Designing a Minibinder Against a Phage Minor Tail Protein

The target is a minor tail protein from Beephvirinae, possibly just one domain of it: MSGNDNISFTIRVVAATTTLTLNDYVLSVENPAANVTVNLPAVASVPPGRTYIIKRDATATQTVTLDGAGSETINGATTRAVGAAGTAGACVIISDGAEWHVIGSY

The site is a surface of strands and bordering loops, mixing hydrophobic side chains with charged ones. An 84-residue binder meets it with a helix, strands and loops, and starts as: GKKKFKFKFEFDEDDDDKYYLSKKELKKMAEHAKKDAEELKKKGLKNFELESIFYNEGDYAVLKFKGKLGSFSFDKEIVVKKKH

Modelled complex:
């Protein structure tokens, strides 16, 4: 089943650096006290089509950054900002089995 | 071509910032959609298609993404419930 994964209605709220797991669906970074890195699972450890939504609130100076496992990329770069400090933002990413792609953002 | 991407969204009248993905957030994502699609297209994938449909349904925000990224095809539906 190419491109499908488990769909979950769970939303996990975090305020600090974390790693996405197979049980995640939407991760919401809220009120961080420091810059947050969201570590992506290795593409090989998830089914092709694994999809995540990572969002952040408008908390002042802190950044939220997606980090590919090892040298893996998100739209061709090893990291990707989620919005900007002081501004709400989001990324919708999907694995194609080789890398991550951003199919929606703001 | 013409079917690179398209949007269709239908929302309740009121903007409720209490959604985990609110109408306001979905509208921002819709406004960004062409930019996101063009960025993906620049990767030079032999097949590229992206169709995005966003709407409310009761207490849920629904995002549908359908497309092709090279030899990878997908048809994903993401349902995110309303925050109280």
């Amino acid at each position: 089943m190419s491109g499908n994964d488990n769909i979950s209605f769970t939303i996990r709220v975090v305020a600090a650096t974390t790693t996405l797991t197979l049980n995640d669906y939407v991760l919401s970074v809220e009120n961080p006290a420091a810059n947050v890195t969201v570590n992506l699972p290795a593409v090989a450890s998830v089914p092709p089509g694994r999809t995540y939504i990572i969002k952040r609130d408008a908390t002042a100076t802190q950044t939220v950054t997606l980090d590919g496992a090892g040298s893996e990329t998100i739209n061709g770069a090893t990291t990707r900002a989620v919005g900007a400090a002081g501004t709400a933002g989001a990324c919708v990413i999907i694995s194609d089995g080789a890398e991550w792609h951003v199919i929606g953002s703001y | 071509g013409k079917k690179k991407f398209k949007f269709k969204f239908e929302f309740d009248e009121d903007d409720d910032d209490k959604y985990y993905l609110s109408k306001k957030e979905l509208k921002k994502m819709a406004e960004h959609a062409k930019k996101d699609a063009e960025e993906l297209k620049k990767k030079g994938l032999k097949n590229f298609e992206l169709e995005s449909i966003f709407y409310n349904e009761g207490d849920y925000a629904v995002l549908k993404f359908k497309g092709k990224l090279g030899s990878f095809s997908f048809d994903k539906e993401i349902v995110v419930k309303k925050k109280h």

Every structure and binding verdict here comes from computation, not experiment. Each candidate is built from and compared with the parent, the best design so far. Changes are always in the binder, and the residues they contact belong to the target.

What follows from Leu40→Ile and Phe74→Tyr, where the helix leucine rests on target His101 and Ile103 and the strand phenylalanine on Ile94 and Ile103? The pair is predicted to destabilize the complex greatly. Binder Tyr74 keeps both partners, but Ile40 only grazes Asn75 and Val102, so its earlier branching may fit poorly.

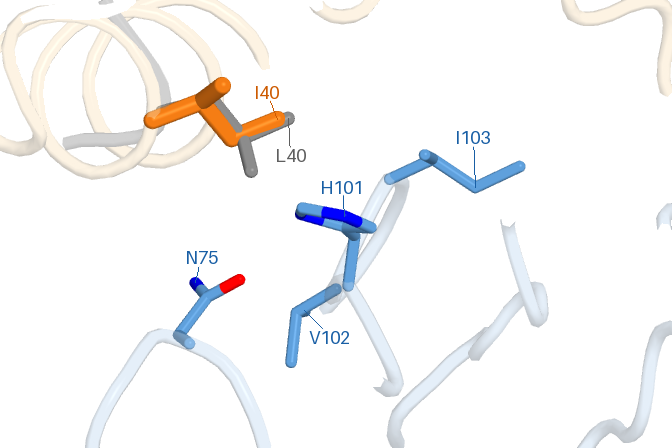
Leu40→Ile near target Asn75, His101 and Ile103, with the old side chain gray, the new one orange and target residues blue. Only one of the repeated predictions is pictured each time, with dashes for its possible hydrogen bonds; some don't hold up in repeat predictions, and the text doesn't count them.

How do Lys3→Tyr, Leu21→Met, Lys66→Thr and Lys76→Thr fare? Binder Leu21 touches Ile53 and Lys55, Lys76 touches Ile94 and hydrogen-bonds to the Gly49 backbone, and the other two lack steady partners. This candidate scores above the parent and replaces it. Binder Met21 keeps Lys55, while Thr76 meets Ile103. The binder shifts, bringing its Phe7 onto target Tyr25 and Thr51 and its Phe9 onto Val26, and this added aromatic packing may explain the gain.

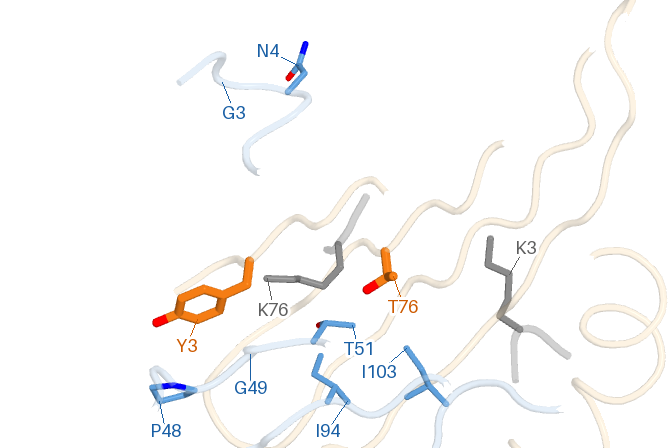
Lys76→Thr and Lys3→Tyr, with target Pro48, Gly49, Ile94 and Ile103.

What about Lys4→Leu, Phe5→Lys, Lys6→His and Tyr20→Glu? In order, the old residues brush target Gly3, lie on Gly49, form a salt bridge with Asp5 and contact Ile11. The candidate scores level with the parent, which stays. Binder Lys5 still reaches Gly49, but the other contacts fade, suggesting they contribute little.

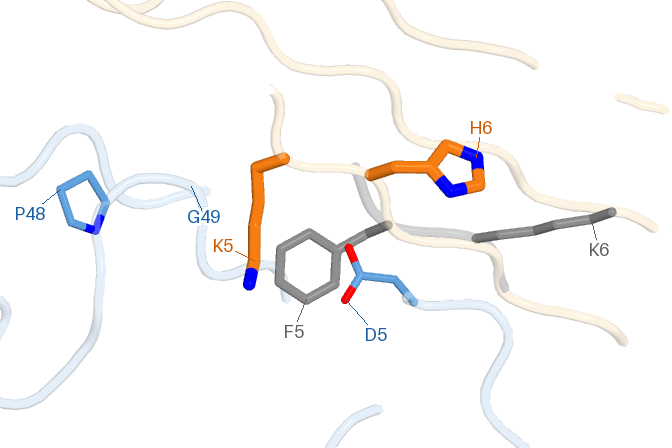
Phe5→Lys and Lys6→His near target Asp5 and Gly49, with the old binder laid onto the new pose.

Next come His32→Ser, Glu39→Gln and Phe65→Glu: what is their effect? The histidine hydrogen-bonds to target Ser105, the glutamate bonds to Asn75 and Arg80, and the phenylalanine covers Ile103 and Gly104. The result falls far below the parent, with no reliable binding arrangement. Losing a salt bridge while placing a charge against a hydrophobic patch is a plausible cause.

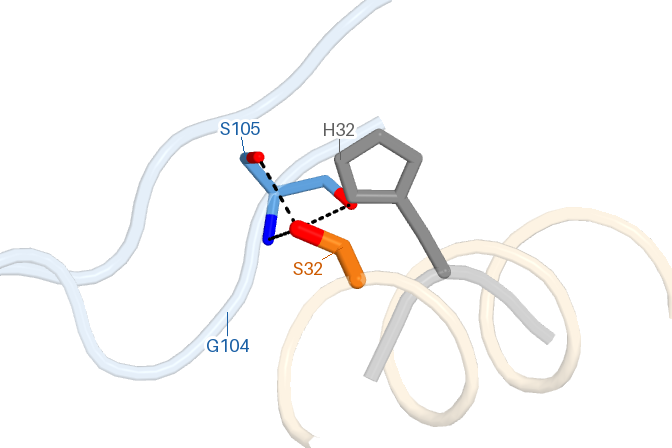
His32→Ser beside target Gly104 and Ser105.

Where do Lys4→Asn, Glu25→Leu, Glu39→Asp and Leu50→Glu lead? Binder Lys4 skims Gly3, Glu25 pairs with Lys55 and touches Tyr106, Glu39 holds Asn75 and Arg80, and Leu50 sits on Ile103. They are predicted to destabilize the complex severely, leaving its geometry uncertain. Again a charge replaces a hydrophobic partner of target Ile103, and both salt bridges are probably compromised.

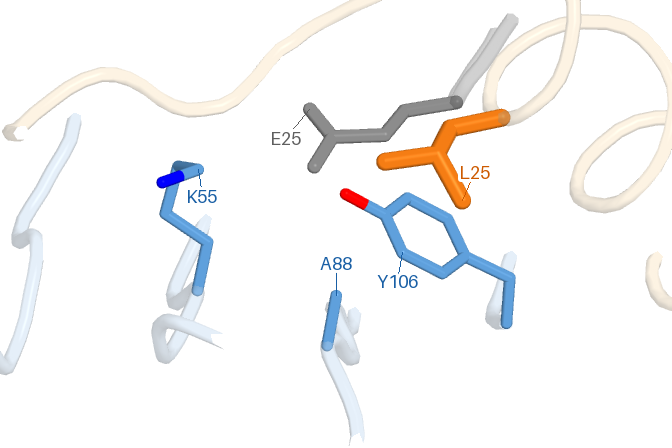
Glu25→Leu with target Lys55, Ala88 and Tyr106.

What happens with Phe5→Ser, Lys23→Glu and Phe72→Val? Binder Phe5 lies on Gly49, Lys23 has no steady partner, and Phe72 spans Gly49, Ile94 and Asp96. These changes are predicted to stabilize the complex and are carried forward. Binder Ser5 touches Asn6 and hydrogen-bonds to Thr51, Val72 meets Pro48 and Asp96, and Tyr3 gains Arg50. Smaller side chains may settle more easily around this edge.

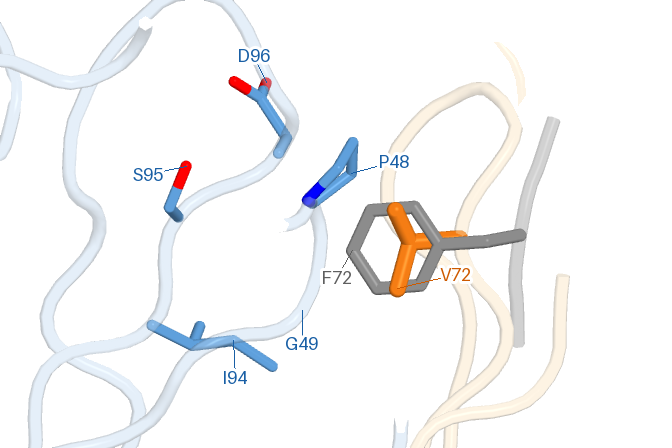
Phe72→Val with target Pro48, Gly49, Ile94 and Asp96.

How does the binder respond to Lys8→Met and Glu25→Trp? The lysine brushes target Ser8 and Phe9, while the glutamate bonds to Lys55 and Tyr106. It scores far below the parent and cannot be placed reliably. Tryptophan cannot form the salt bridge, which seems likelier to matter than the lysine's faint contacts.

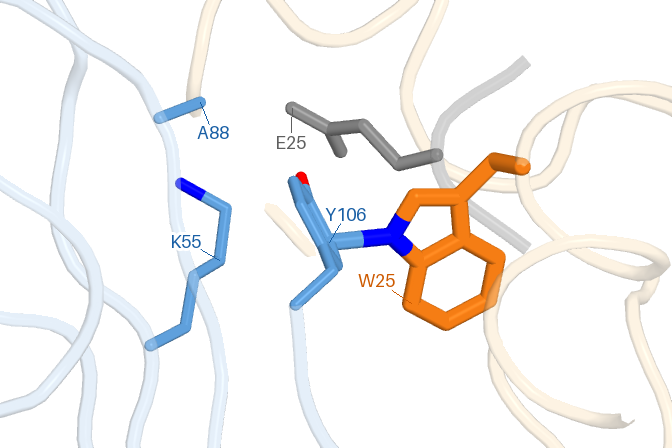
Glu25→Trp near target Lys55 and Tyr106.

What do Ser5→Leu and Thr76→Gln do, given that the serine contacts target Asn6 and Thr51 and the threonine Ile103? A large destabilization is predicted. Binder Gln76 hydrogen-bonds to the Gly49 backbone, but the binder shifts, Leu5 finds no steady partner, and Tyr3 and Phe7 lose contacts. Loosening the first strand probably outweighs the new bond.

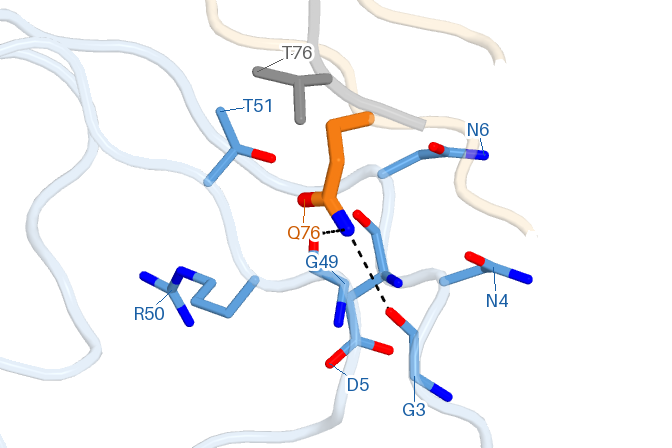
Thr76→Gln near target Gly49 and Thr51, with the old binder laid onto the new pose.

What comes of Lys8→Glu, Met21→Arg, Lys43→Trp and Val72→Thr? Binder Lys8 grazes Ser8 and Phe9, Met21 touches Lys55, Lys43 touches Asn75 and pairs with Glu99, and Val72 contacts Pro48 and Asp96. The candidate lands far below the parent, without a dependable placement. Arginine may repel target Lys55, and tryptophan forfeits the salt bridge to Glu99.

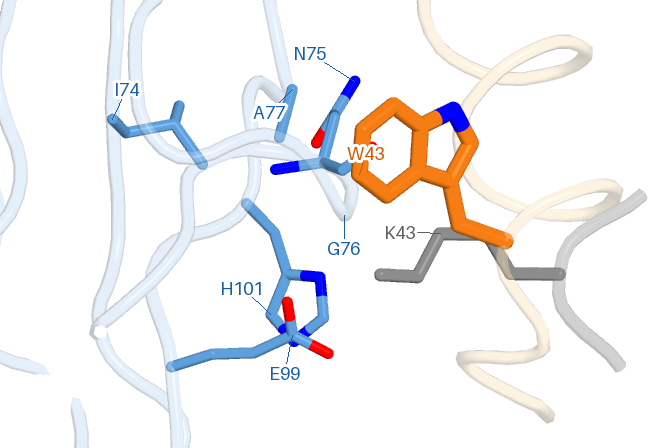
Lys43→Trp near target Asn75 and Glu99, with the candidate laid onto the parent's pose.

How do Met29→Phe, Leu40→Tyr and Phe74→Ser compare? The methionine covers target Val92 and Gly104 through Tyr106, the leucine His101 and Ile103, and the phenylalanine Ile94 and Ile103. Together they are predicted to destabilize the complex strongly. Binder Phe29 adds Ala90 and Tyr40 gains hydrogen bonds to Asn75 and Val102, but neither Tyr40 nor Ser74 covers Ile103. That lost hydrophobic packing is a likely cost.

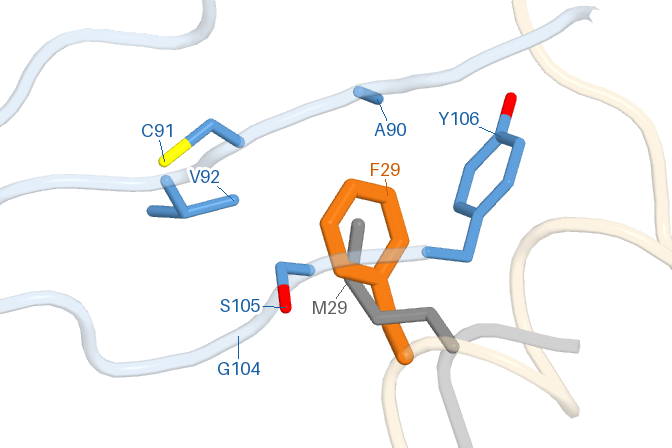
Met29→Phe with target Ala90, Val92 and Tyr106.

Now take Phe9→Leu, Lys18→Arg and Glu25→Gln: what results? Binder Phe9 contacts Ile11, Val26 and Ile53, Lys18 pairs with Glu30, and Glu25 bonds to Lys55 and Tyr106. This candidate scores below the parent. Binder Arg18 gains backbone hydrogen bonds to Ser28 and Lys55, but Leu9 reaches only target Phe9 and Val26, and Gln25 merely touches Tyr106. Reduced packing and lost charge pairing could both contribute.

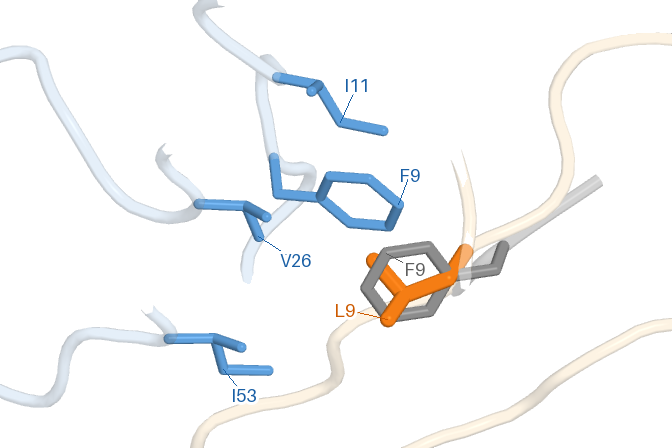
Phe9→Leu with target Phe9, Ile11, Val26 and Ile53.

What is the effect of Ser5→Val and Tyr20→Gln? The serine contacts target Asn6 and Thr51, while the loop tyrosine touches Ile11 and Val13 and makes a backbone hydrogen bond to Lys55. The pair is predicted to stabilize the complex, giving a new parent. Binder Val5 rests on Gly49 and Gln20 only skims Ile11 and Lys55, which hardly explains the gain. Repacking may, as binder Tyr3 reaches Pro48, Phe7 reaches Arg50 and Phe9 reaches Tyr25.

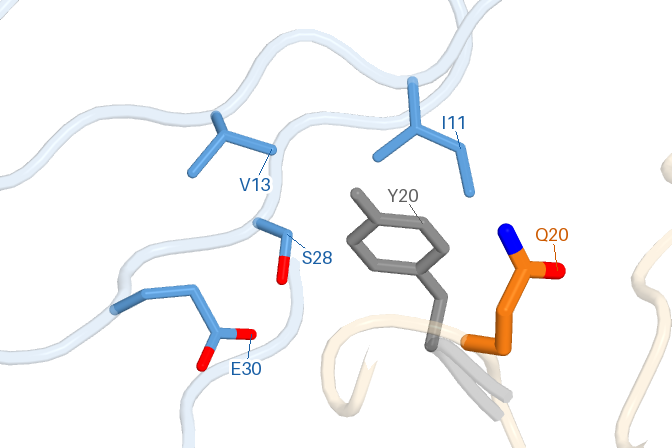
Tyr20→Gln near target Ile11, Val13 and Glu30.

How do Tyr19→Met and Met29→Pro turn out? The tyrosine contacts target Ile11, Val13, Glu30 and Lys55, and the methionine covers Val92 and Gly104 through Tyr106. The candidate scores far below the parent, with no trustworthy arrangement. Proline lacks the backbone hydrogen a helix needs, so it probably distorts this one.

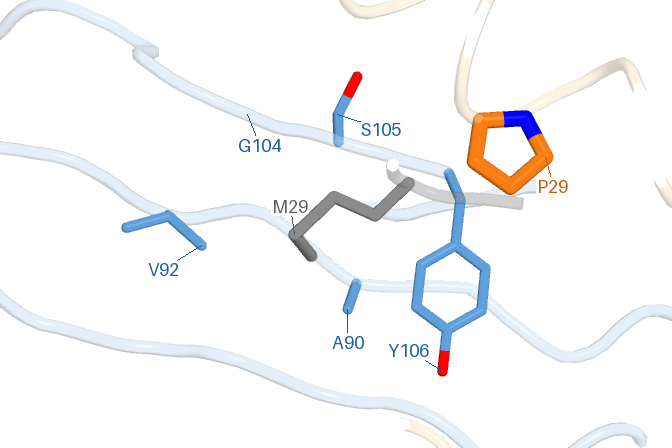
Met29→Pro with target Val92, Ser105 and Tyr106.

And Phe7→His, Tyr19→Ser, Leu45→Val and Phe65→Ile? Binder Phe7 touches Tyr25, Arg50 and Thr51, Tyr19 has the contacts just described, Leu45 touches His101, and Phe65 covers Ile103 and Gly104. Predicted stability is essentially unchanged, and the parent stays. Binder His7 keeps Thr51, Ser19 keeps Ile11, Val45 keeps His101 and Ile65 keeps Ile103. Retaining one partner apiece may suffice here.

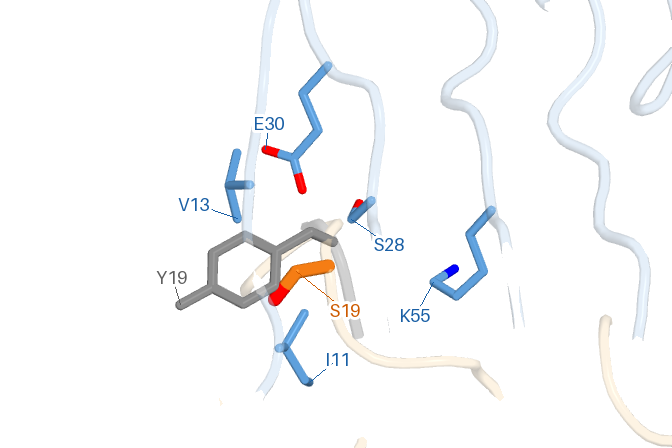
Tyr19→Ser near target Ile11, Glu30 and Lys55.

What do Tyr3→Gln, Glu10→Ile, Phe11→His and Gln20→Ile bring? Binder Tyr3 touches Pro48, Glu10 touches target Phe9, Phe11 covers Ile11, Val26 and Ile53, and Gln20 brushes Ile11 and Lys55. They score well below the parent, by a large margin. Binder Gln3 keeps Pro48 and Ile20 reaches Ile11 and Val26, but Ile10 makes only faint contacts and His11 none that last. Histidine is likely too polar for this patch.

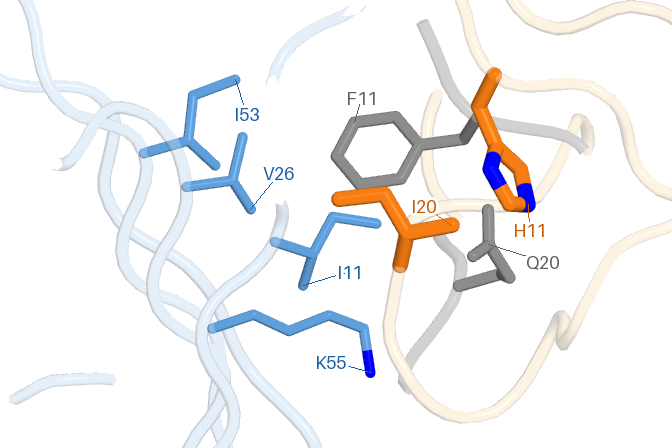
Phe11→His and Gln20→Ile with target Ile11, Val26 and Ile53.

Where do Gln20→Tyr, Lys35→Glu, Asp36→Asn and Leu45→Val leave the design? Binder Gln20 skims Ile11 and Lys55, Lys35 has no steady partner, Asp36 touches Gly104 and hydrogen-bonds to Ser105, and Leu45 touches His101. The prediction is a sharply destabilized complex. Binder Asn36 keeps its bonds and Tyr20 regains its backbone bond to Lys55, so local contacts explain little. The binder does shift, however, costing its Tyr3, Val5 and Phe7 contacts.

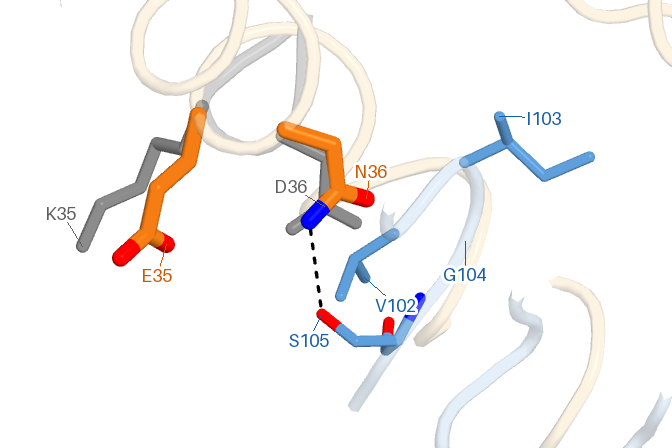
Asp36→Asn and Lys35→Glu near target Gly104 and Ser105.

What happens with Lys18→Ile and Asp36→Ile, when the lysine now lacks a steady partner and the aspartate bonds to the side chain and backbone of target Ser105? The candidate scores below the parent. Binder Ile18 touches Glu30 and Ile36 touches Val102 and Ile103, but both position 36 and His32 lose their bonds to Ser105. The added packing apparently cannot compensate.

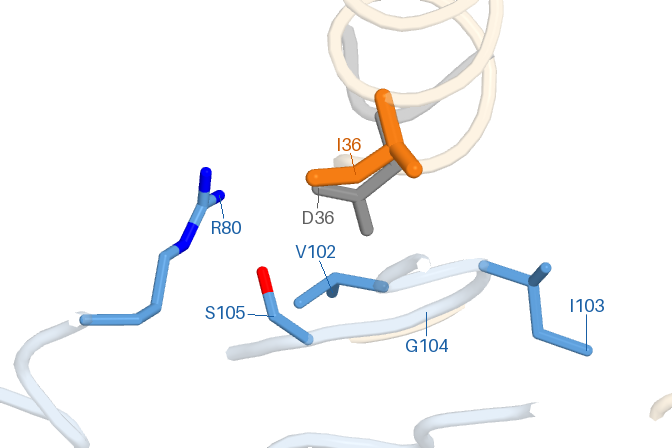
Asp36→Ile near target Val102, Ile103 and Ser105.

How do Phe9→Ile, Gln20→Ile, Lys43→Tyr and Ile78→Val perform? Binder Phe9 now spans target Phe9, Tyr25, Val26 and Thr51 through Ile53. Binder Gln20 grazes Ile11 and Lys55, Lys43 contacts Asn75 and Glu99, and Ile78 touches Ile53. The set is predicted to destabilize the complex greatly. In a shifted binder, Ile20 finds Val26, Tyr43 bonds to Asn75 but loses Glu99, and Val78 moves to Tyr25. Binder Ile9 has no steady contact, probably the heaviest loss.

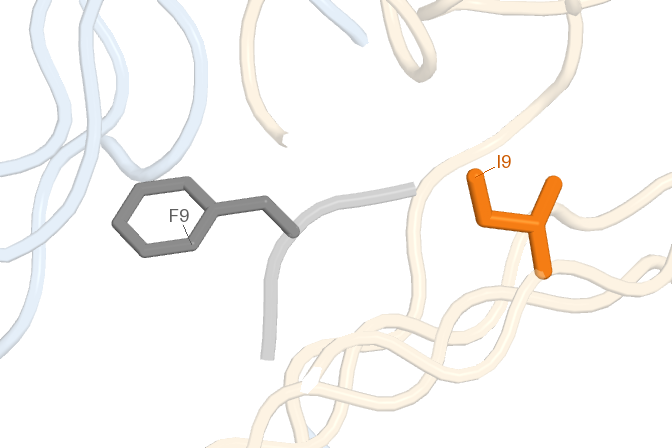
Phe9→Ile, with the old binder laid onto the new pose and no target residue near enough to draw.

What about Phe9→Leu, Phe11→Asp and Phe74→Arg? The first two rings share target Val26 and Ile53, and the third covers Ile94 and Ile103. This candidate scores far below the parent, and its placement is unresolved. Burying charges against either hydrophobic patch would likely be costly.

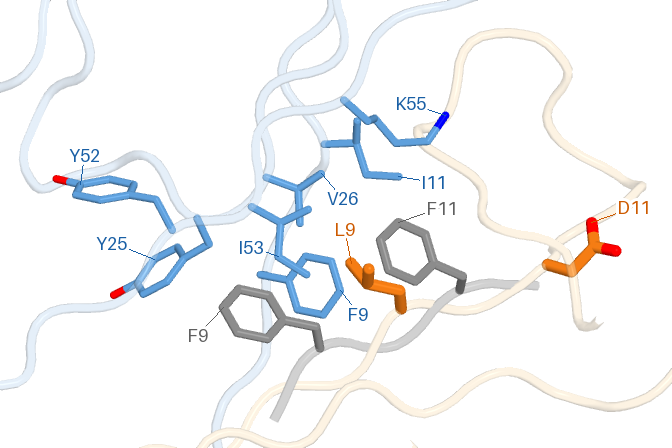
Phe9→Leu and Phe11→Asp near target Ile11, Val26 and Ile53, with the candidate laid onto the parent's pose.

The best design is the candidate that introduced Ser5→Val and Tyr20→Gln. It also carries binder Tyr3, Met21, Glu23, Thr66, Val72 and Thr76, and scores far above the start, with a confidently predicted interface: GKYKVKFKFEFDEDDDDKYQMSEKELKKMAEHAKKDAEELKKKGLKNFELESIFYNEGDYAVLKFTGKLGSVSFDTEIVVKKKH

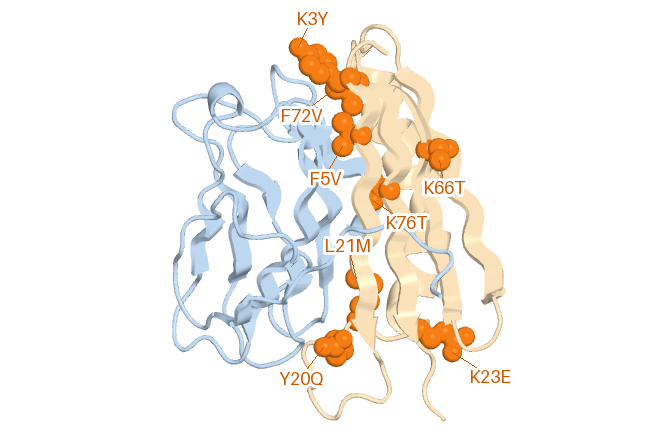
The final complex, with the target pale blue, the binder pale orange and side chains that differ from the start as orange spheres.

Because changes came in groups, single-position lessons remain inferences. The predictions favor hydrophobic cover over two patches: binder Phe9 and Phe11 around target Val26 and Ile53, and binder Leu40, Leu50, Phe65 and Phe74 around target Ile103. Along the binder's helix they favor Met29 against target Val92, Glu25 beside Tyr106 and Lys55, His32 and Asp36 bonding to Ser105, Glu39 pairing with Arg80, and Lys43 with Glu99. Compact side chains suit binder positions 5 and 72, near target Gly49, while positions 7, 19 and 20 appear not to need their original rings. The predictions disfavor charges on the hydrophobic patches, smaller residues at binder position 9, proline in the helix, and trading the helix's polar contacts for hydrophobic bulk.